Mutating an antibody Fv against the NTR domain of mouse secreted frizzled-related protein 5

This site asks a binder to cover aromatic and methionine side chains while accommodating the acids and lysines around them. It is a mostly helical surface on the NTR domain of mouse secreted frizzled-related protein 5. All structures and binding changes described here are computed, not measured.

Target sequence: CAQCEMEHSADGLMEQMCSSDFVVKMRIKEIKIDNGDRKLIGAQKKKKLLKAGPLKRKDTKKLVLHMKNGASCPCPQLDNLTGSFLVMGRKVEGQLLLTAVYRWDKKNKEMKFAVKFMFSYPC

Starting Fv: VH: QVQLVQSGAEVKKPGSSVKVSCKASGGSTGSYYIHWVRQAPGQGLEWMGGIDPKKGTTDYNQRFKGRVTITADESTSTAYMELSSLRSEDTAVYYCARSSVFNKPFRYFPYWGQGTLVTVSS VL: DIVMTQTPLSLSVTPGQPASISCRSSQSLLGEFKINFVHWYLQKPGQSPQLLIYFAMLRASGVPDRFSGSGSGTDFTLKISRVEAEDVGVYYCMQSLQLPATFGQGTKLEIK

The predicted pose of the binder on its target:
Amino acid sequence: CAQCEMEHSADGLMEQMCSSDFVVKMRIKEIKIDNGDRKLIGAQKKKKLLKAGPLKRKDTKKLVLHMKNGASCPCPQLDNLTGSFLVMGRKVEGQLLLTAVYRWDKKNKEMKFAVKFMFSYPC
Amino acid sequence: QVQLVQSGAEVKKPGSSVKVSCKASGGSTGSYYIHWVRQAPGQGLEWMGGIDPKKGTTDYNQRFKGRVTITADESTSTAYMELSSLRSEDTAVYYCARSSVFNKPFRYFPYWGQGTLVTVSS
Amino acid sequence: DIVMTQTPLSLSVTPGQPASISCRSSQSLLGEFKINFVHWYLQKPGQSPQLLIYFAMLRASGVPDRFSGSGSGTDFTLKISRVEAEDVGVYYCMQSLQLPATFGQGTKLEIK
């Protein structure tokens, strides 16, 4: 499943960020399974909106991202919900669909460059 | 994976025009730029211009003084470069390249086509 | 236009030995947030150019770690820690800070 494919280069990360409607650095509180789908439920605190896209300020208070058929999607980065995640999505018919999810790593120079670049030179 | 496939080699007479195509496939659905870079035999690389196929926005190297026209057909994912009033000095390999999806031609080129040799001779 | 000047223009290296290629710009390529708009390409014989290094220091996907880039402002360097036969070709630096994008003259690397 594409949402869980790992991208290690700054180039790939920036391309993924630009092709997504929004990008948020957040903690994931829990994951629920619903009819074969996954719902990623964001924690209310320690959220940073990196690319707003269609999201309004109020939308970021209770973020729920959907993975269609996500119950059958191997996603090793979500096996442990500690720490923060870089979460990307698209808004379709009022739903927020997950396009990519990466574990945030302060020591990952490629990821830090990609985020810095996005703030400096938006898509 | 992104792939750029260009049209085949051409032989042209001075004063005529050539139109080279570049078909893009693969990659993400975000915005991107298609650039044209040429290389005369034994010479270096020269940026000619580029286009955002979705918006139709173009940028040109003024060195070509309006002889180059870059267009795109979003429905076929194909960009075109037309060079008019050909001279023998225009004999070169013409490359298309795709920049990453972030803003404007202030970018680098991770993806390149195979090149199209255009020979201009009497 | 920003002029990009490469040195040397030709380099002959024994396999396993290091190589270093310099690129100097006619004006600073340091943009906002301390980002340098300089990129390096390799054109192997008979092939299209391929991206090696972007933003002065990041390696492109699939590029071996023996390649590294450094520098800031007007002076930039590409280094190969141990040259291999597959590294033969012409190396180009390119600036993308302003239009038109401009390339250096190229540095031809050969194995002796």

Binder residues carry H: or L: for the heavy or light chain, and target residues have no prefix. Numbering is sequential along each chain. Each candidate derives from the parent, the best design so far.

(1) In H:Y108->H + L:I35->Y + L:F37->I, the original tyrosine hydrogen-bonds to D11, and both CDR-L1 residues lie against F117 and Y121. If these mutations are made, binding is likely to be poorer. H:H108 keeps the bond and L:Y35 meets F113, K116 and F117, but L:I37 loses steady contact, suggesting that the aromatic patch is less well covered.

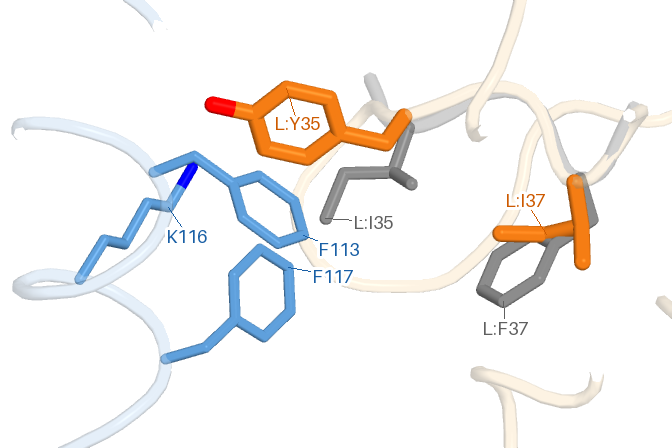
L:I35->Y + L:F37->I near F113, K116 and F117, with the parent overlaid on the new pose (old side chains gray, new orange, target blue). In every panel, a dashed line is a polar contact in that particular model; the discussion ignores those that don't recur across predictions.

(2) H:S100->Y + H:P110->Y + L:E32->I replaces two CDR-H3 residues that graze D11 and a glutamate with a backbone hydrogen bond to Y121. Predicted binding is weaker than the parent's. Both tyrosines reach D11, but the H:R98 salt bridge to E15 and the H:Y108 bond to D11 disappear, possibly through crowding.

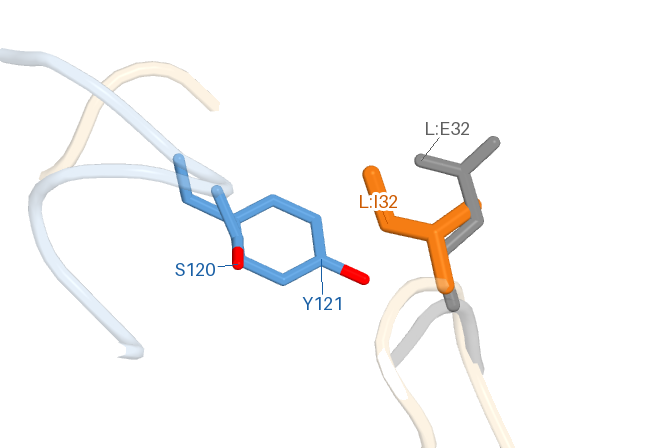
L:E32->I beside S120 and Y121.

(3) L:E32->Y + L:I35->Q + L:F55->V alters residues that together contact F113, F117 and Y121. With these mutations, the binder is predicted to hold the target far less firmly. No reliable pose emerges, so lost hydrophobic packing is only a plausible explanation.

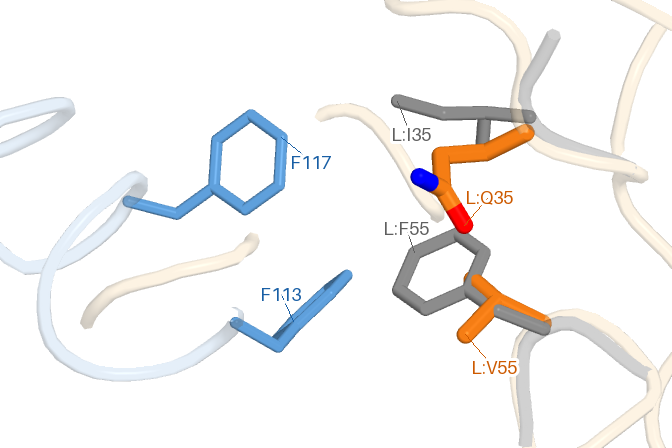
L:I35->Q + L:F55->V with F113 and F117, parent overlaid on the new pose.

(4) L:E32->K reverses the charge of the CDR-L1 residue bonded to Y121. In the model, this mutant looks like a wash. The lysine rests on Y121 and retains the backbone hydrogen bond, which probably depends little on the side chain.

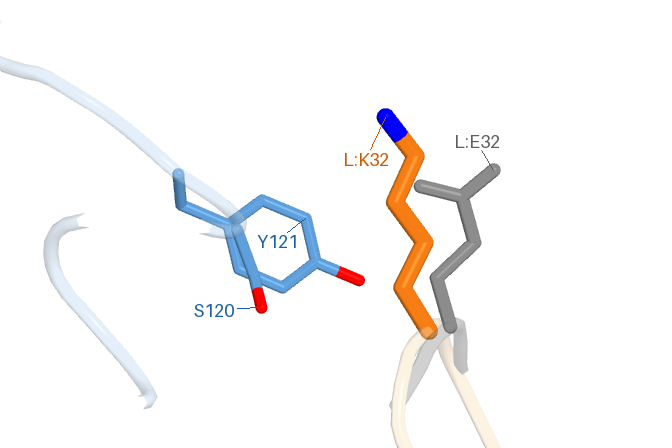
L:E32->K beside S120 and Y121.

(5) L:G31->W enlarges a CDR-L1 residue that only brushes Y121. After this mutation, affinity is expected to match the parent's. The tryptophan covers S120 and Y121, but H:F102 leaves M14 and F117 and H:R98 loses its salt bridge, perhaps cancelling the gain.

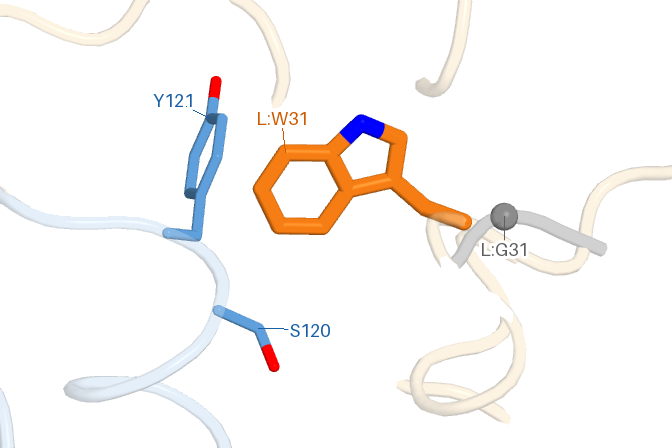
L:G31->W beside S120 and Y121.

(6) In H:S28->L + H:T29->S + L:Y54->H, the original serine hydrogen-bonds to E15, the threonine grazes S19, and the framework tyrosine bonds to the backbone of A10 and D11. If all three change, binding is likely to be far poorer. H:L28 and L:H54 still touch the target, but those hydrogen bonds vanish, as does the one from H:Y108 to D11. Packing alone apparently cannot replace them.

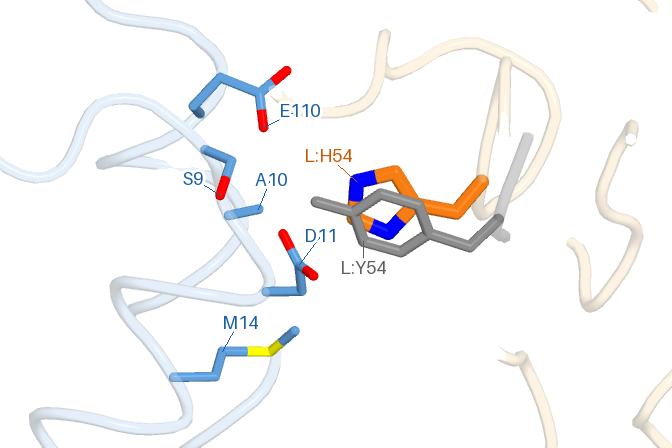
L:Y54->H near A10, D11, M14 and E110.

(7) H:S100->R replaces a CDR-H3 serine that scarcely reaches D11. Predicted binding is stronger than the parent's, and this candidate becomes the parent. The arginine forms salt bridges with D11 and E15, while H:Y32 gains a hydrogen bond to E15. A long, positive side chain probably suits these acids, which lie one helical turn apart.

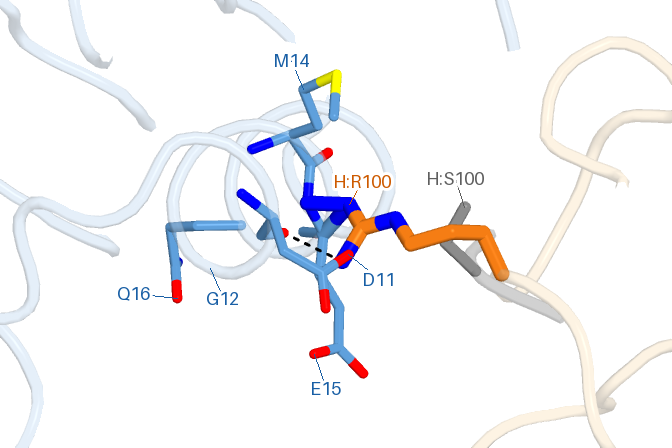
H:S100->R near D11, M14 and E15.

(8) In H:K55->S + H:V101->N + H:F106->I, the original lysine has no steady contact, the valine touches E15, and the phenylalanine lies against F117 and M118. With these mutations, the modelled binder holds the target less firmly. H:N101 only grazes C123, H:I106 moves to Y121, and H:R100 loses its bridge to D11, any of which may contribute.

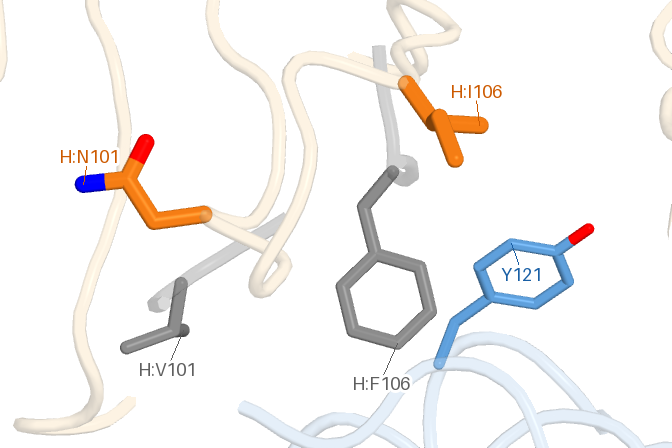
H:V101->N + H:F106->I with Y121, parent overlaid on the new pose.

(9) L:L58->F changes a CDR-L2 leucine resting on F113. In the prediction, this looks like a step backward. The ring adds contact with E110, but H:Y32 and H:N103 lose hydrogen bonds to E15 and P122, so the cost may arise elsewhere in the interface.

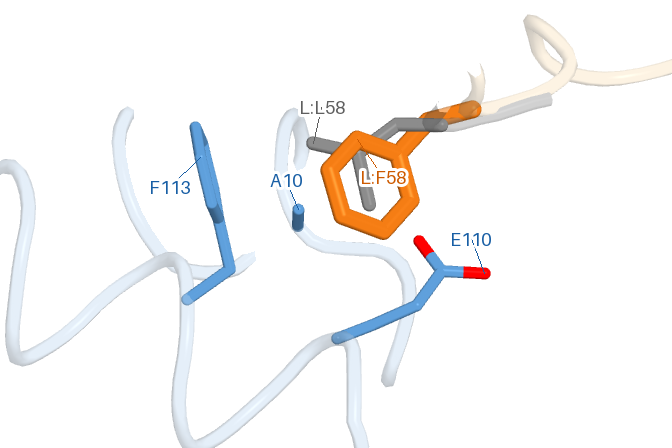
L:L58->F near A10, E110 and F113.

(10) In H:N103->S + H:F106->M + L:L58->F, the original asparagine bonds to the P122 backbone, the phenylalanine touches F117 and M118, and the leucine touches F113. After these mutations, predicted affinity is level with the parent's. H:S103 bonds to P122 backbone to backbone, H:M106 meets F117 and Y121, and L:F58 adds A10, K109 and E110. The heavy-chain changes may offset the cost of L:F58.

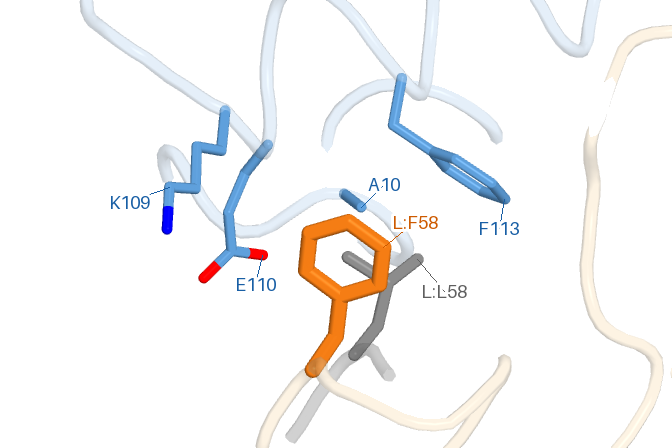
L:L58->F near A10, K109, E110 and F113.

(11) H:N103->H + H:K104->R + L:F33->D replaces the same asparagine, a lysine without steady contact, and a phenylalanine that touches S120 and has a backbone bond to K116. If these mutations are made, binding is likely to be comparable. H:H103 meets Y121, H:R104 stays unengaged, and L:D33 hydrogen-bonds to S120, suggesting that this edge accepts a polar residue.

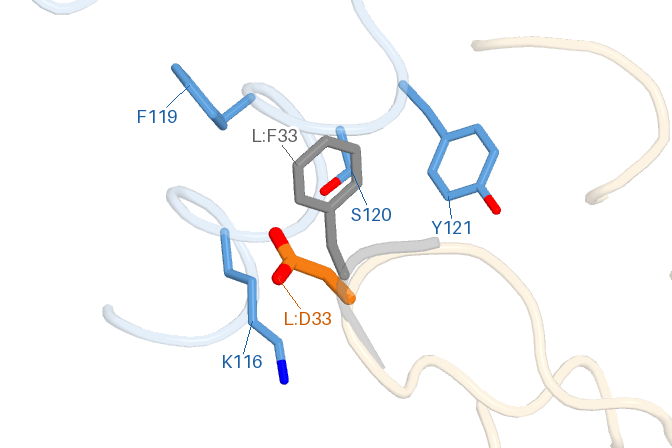
L:F33->D near K116, F119, S120 and Y121.

(12) L:F37->D replaces the CDR-L1 ring lying against F117 and Y121. Computed binding is far weaker than the parent's. The aspartate makes no steady contact, and the pose shifts. Isoleucine also loses contact here, so the position probably needs a large aromatic side chain.

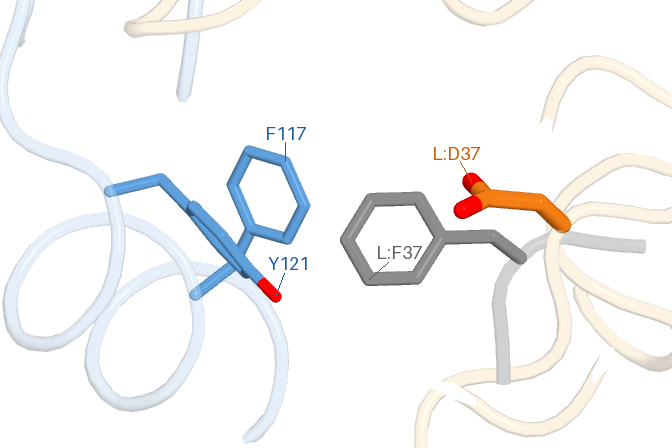
L:F37->D with F117 and Y121.

(13) H:V101->P + H:N103->S + L:L58->F alters residues contacting E15, P122 and F113, respectively. With these mutations, the binder is predicted to hold the target about as firmly. The pose shifts, H:R100 releases D11, and H:F102 gains M14, F117 and M118, possibly trading a salt bridge for hydrophobic contact.

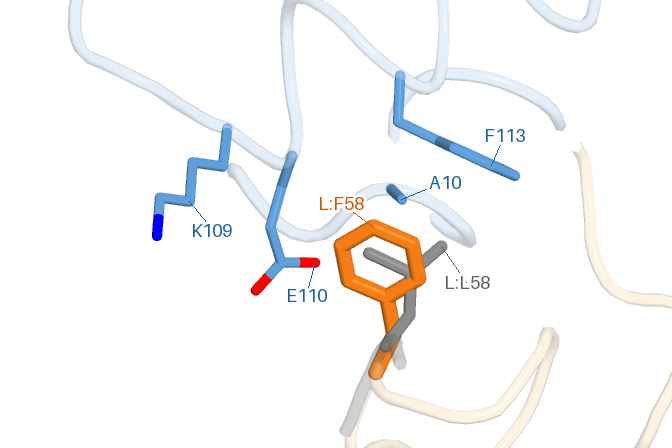
L:L58->F near A10, K109, E110 and F113.

(14) In H:F102->G + H:F106->E + L:A60->Y, the first phenylalanine touches C18, the second touches F117 and M118, and the CDR-L2 alanine has no steady contact. The modelled mutant looks like an improvement and becomes the parent. L:Y60 reaches D11, H:G102 only brushes the target, and H:E106 is unengaged. H:R107 now lies on F117 and bonds to the P122 backbone. Removing two rings may let CDR-H3 settle differently, though no single mutation can be credited.

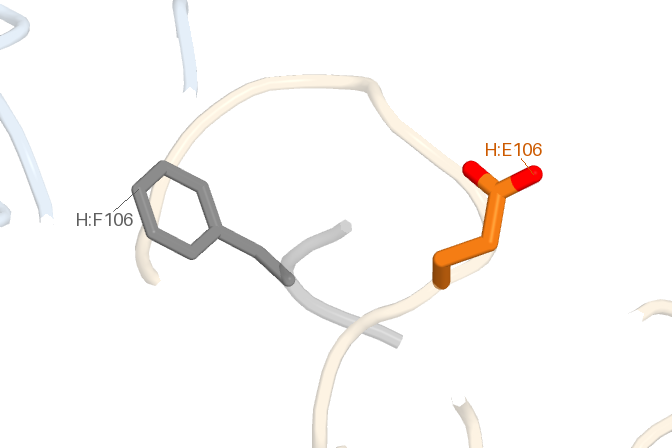
H:F106->E, parent overlaid on the new pose, with no target residue close enough to draw.

(15) L:L58->F replaces a leucine that now touches both E110 and F113. After this mutation, a loss in affinity is expected. The ring keeps the same partners, while H:R100 loses a salt bridge to E7 and H:R107 its bond to P122, again suggesting an indirect cost.

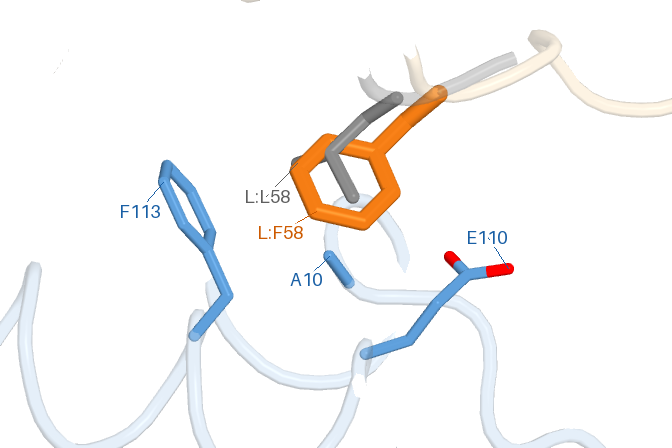
L:L58->F near A10, E110 and F113.

(16) H:N103->H + H:K104->R + L:E32->K changes two CDR-H3 residues beside C123 and the glutamate against S120 and Y121. If these mutations are made, binding is likely to be comparable. H:H103 makes a backbone bond with C123, H:R104 touches P122, and L:K32 keeps the glutamate's contacts. Side-chain identity seems to matter little along this terminal loop.

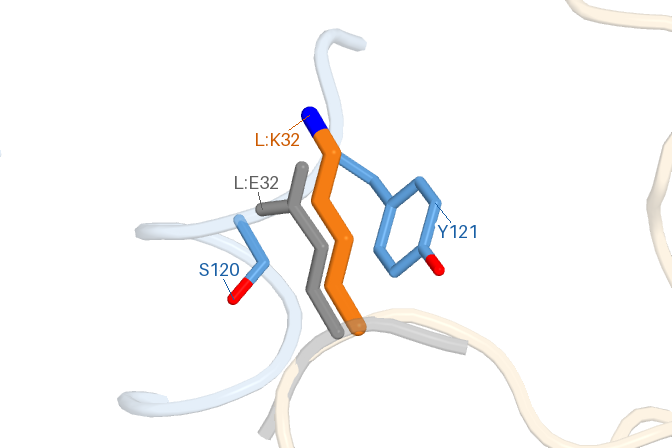
L:E32->K beside S120 and Y121.

(17) In L:F33->N + L:M57->E + L:L58->F, the original phenylalanine touches K116, F119 and S120, the methionine F113, and the leucine E110 and F113. Predicted binding is slightly stronger than the parent's, and the mutations are kept. L:N33 gains a hydrogen bond to S120 and a backbone bond to K116, L:E57 forms a salt bridge with K109, and L:F58 keeps the leucine's partners. Since L:F58 alone is unfavorable, the new polar contacts plausibly supply the gain, although neither is tested separately.

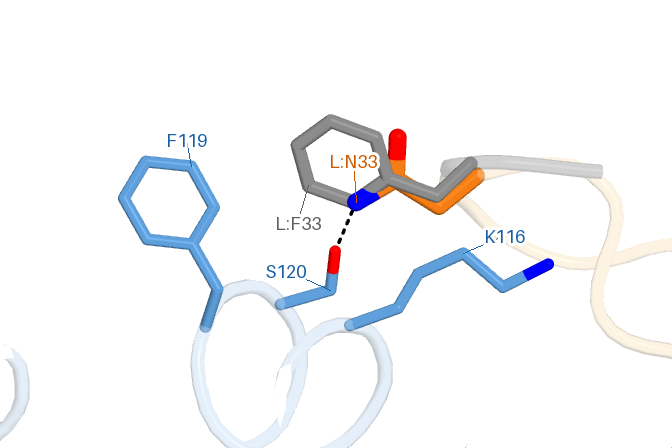
L:F33->N near K116, F119 and S120.

Candidate 17 is the best design overall and is predicted to bind far better than the start. It carries H:S100->R + H:F102->G + H:F106->E + L:F33->N + L:M57->E + L:L58->F + L:A60->Y.

Final Fv: VH: QVQLVQSGAEVKKPGSSVKVSCKASGGSTGSYYIHWVRQAPGQGLEWMGGIDPKKGTTDYNQRFKGRVTITADESTSTAYMELSSLRSEDTAVYYCARSRVGNKPERYFPYWGQGTLVTVSS VL: DIVMTQTPLSLSVTPGQPASISCRSSQSLLGENKINFVHWYLQKPGQSPQLLIYFAEFRYSGVPDRFSGSGSGTDFTLKISRVEAEDVGVYYCMQSLQLPATFGQGTKLEIK

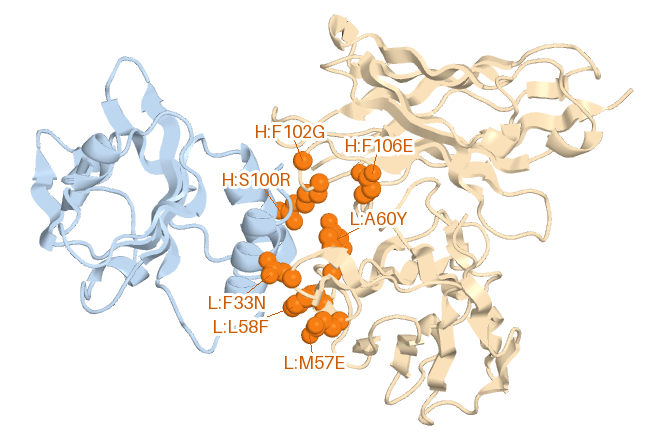
The final complex, with the target pale blue, the binder pale orange, and side chains that differ from the start as orange spheres.

The predictions favor positive charge and hydrogen-bond donors facing E7, D11 and E15. H:R100 has the clearest support, accompanied by the hydroxyl-bearing H:S28, H:Y108 and L:Y54, with L:Y60 resting against D11. Over F113, F117 and Y121, they favor hydrophobic cover from L:I35, L:F55 and especially the ring of L:F37. At the rim, polar partners such as L:E57 for K109, L:N33 for S120 and H:R107 for the P122 backbone appear suitable, although the evidence comes from combined mutations.

The predictions disfavor an acid at L:F37, combinations that strip the hydrophobic cover or the hydrogen bonds around D11 and E15, and L:L58->F on its own. Added bulk is not expected to help when it costs established contacts elsewhere.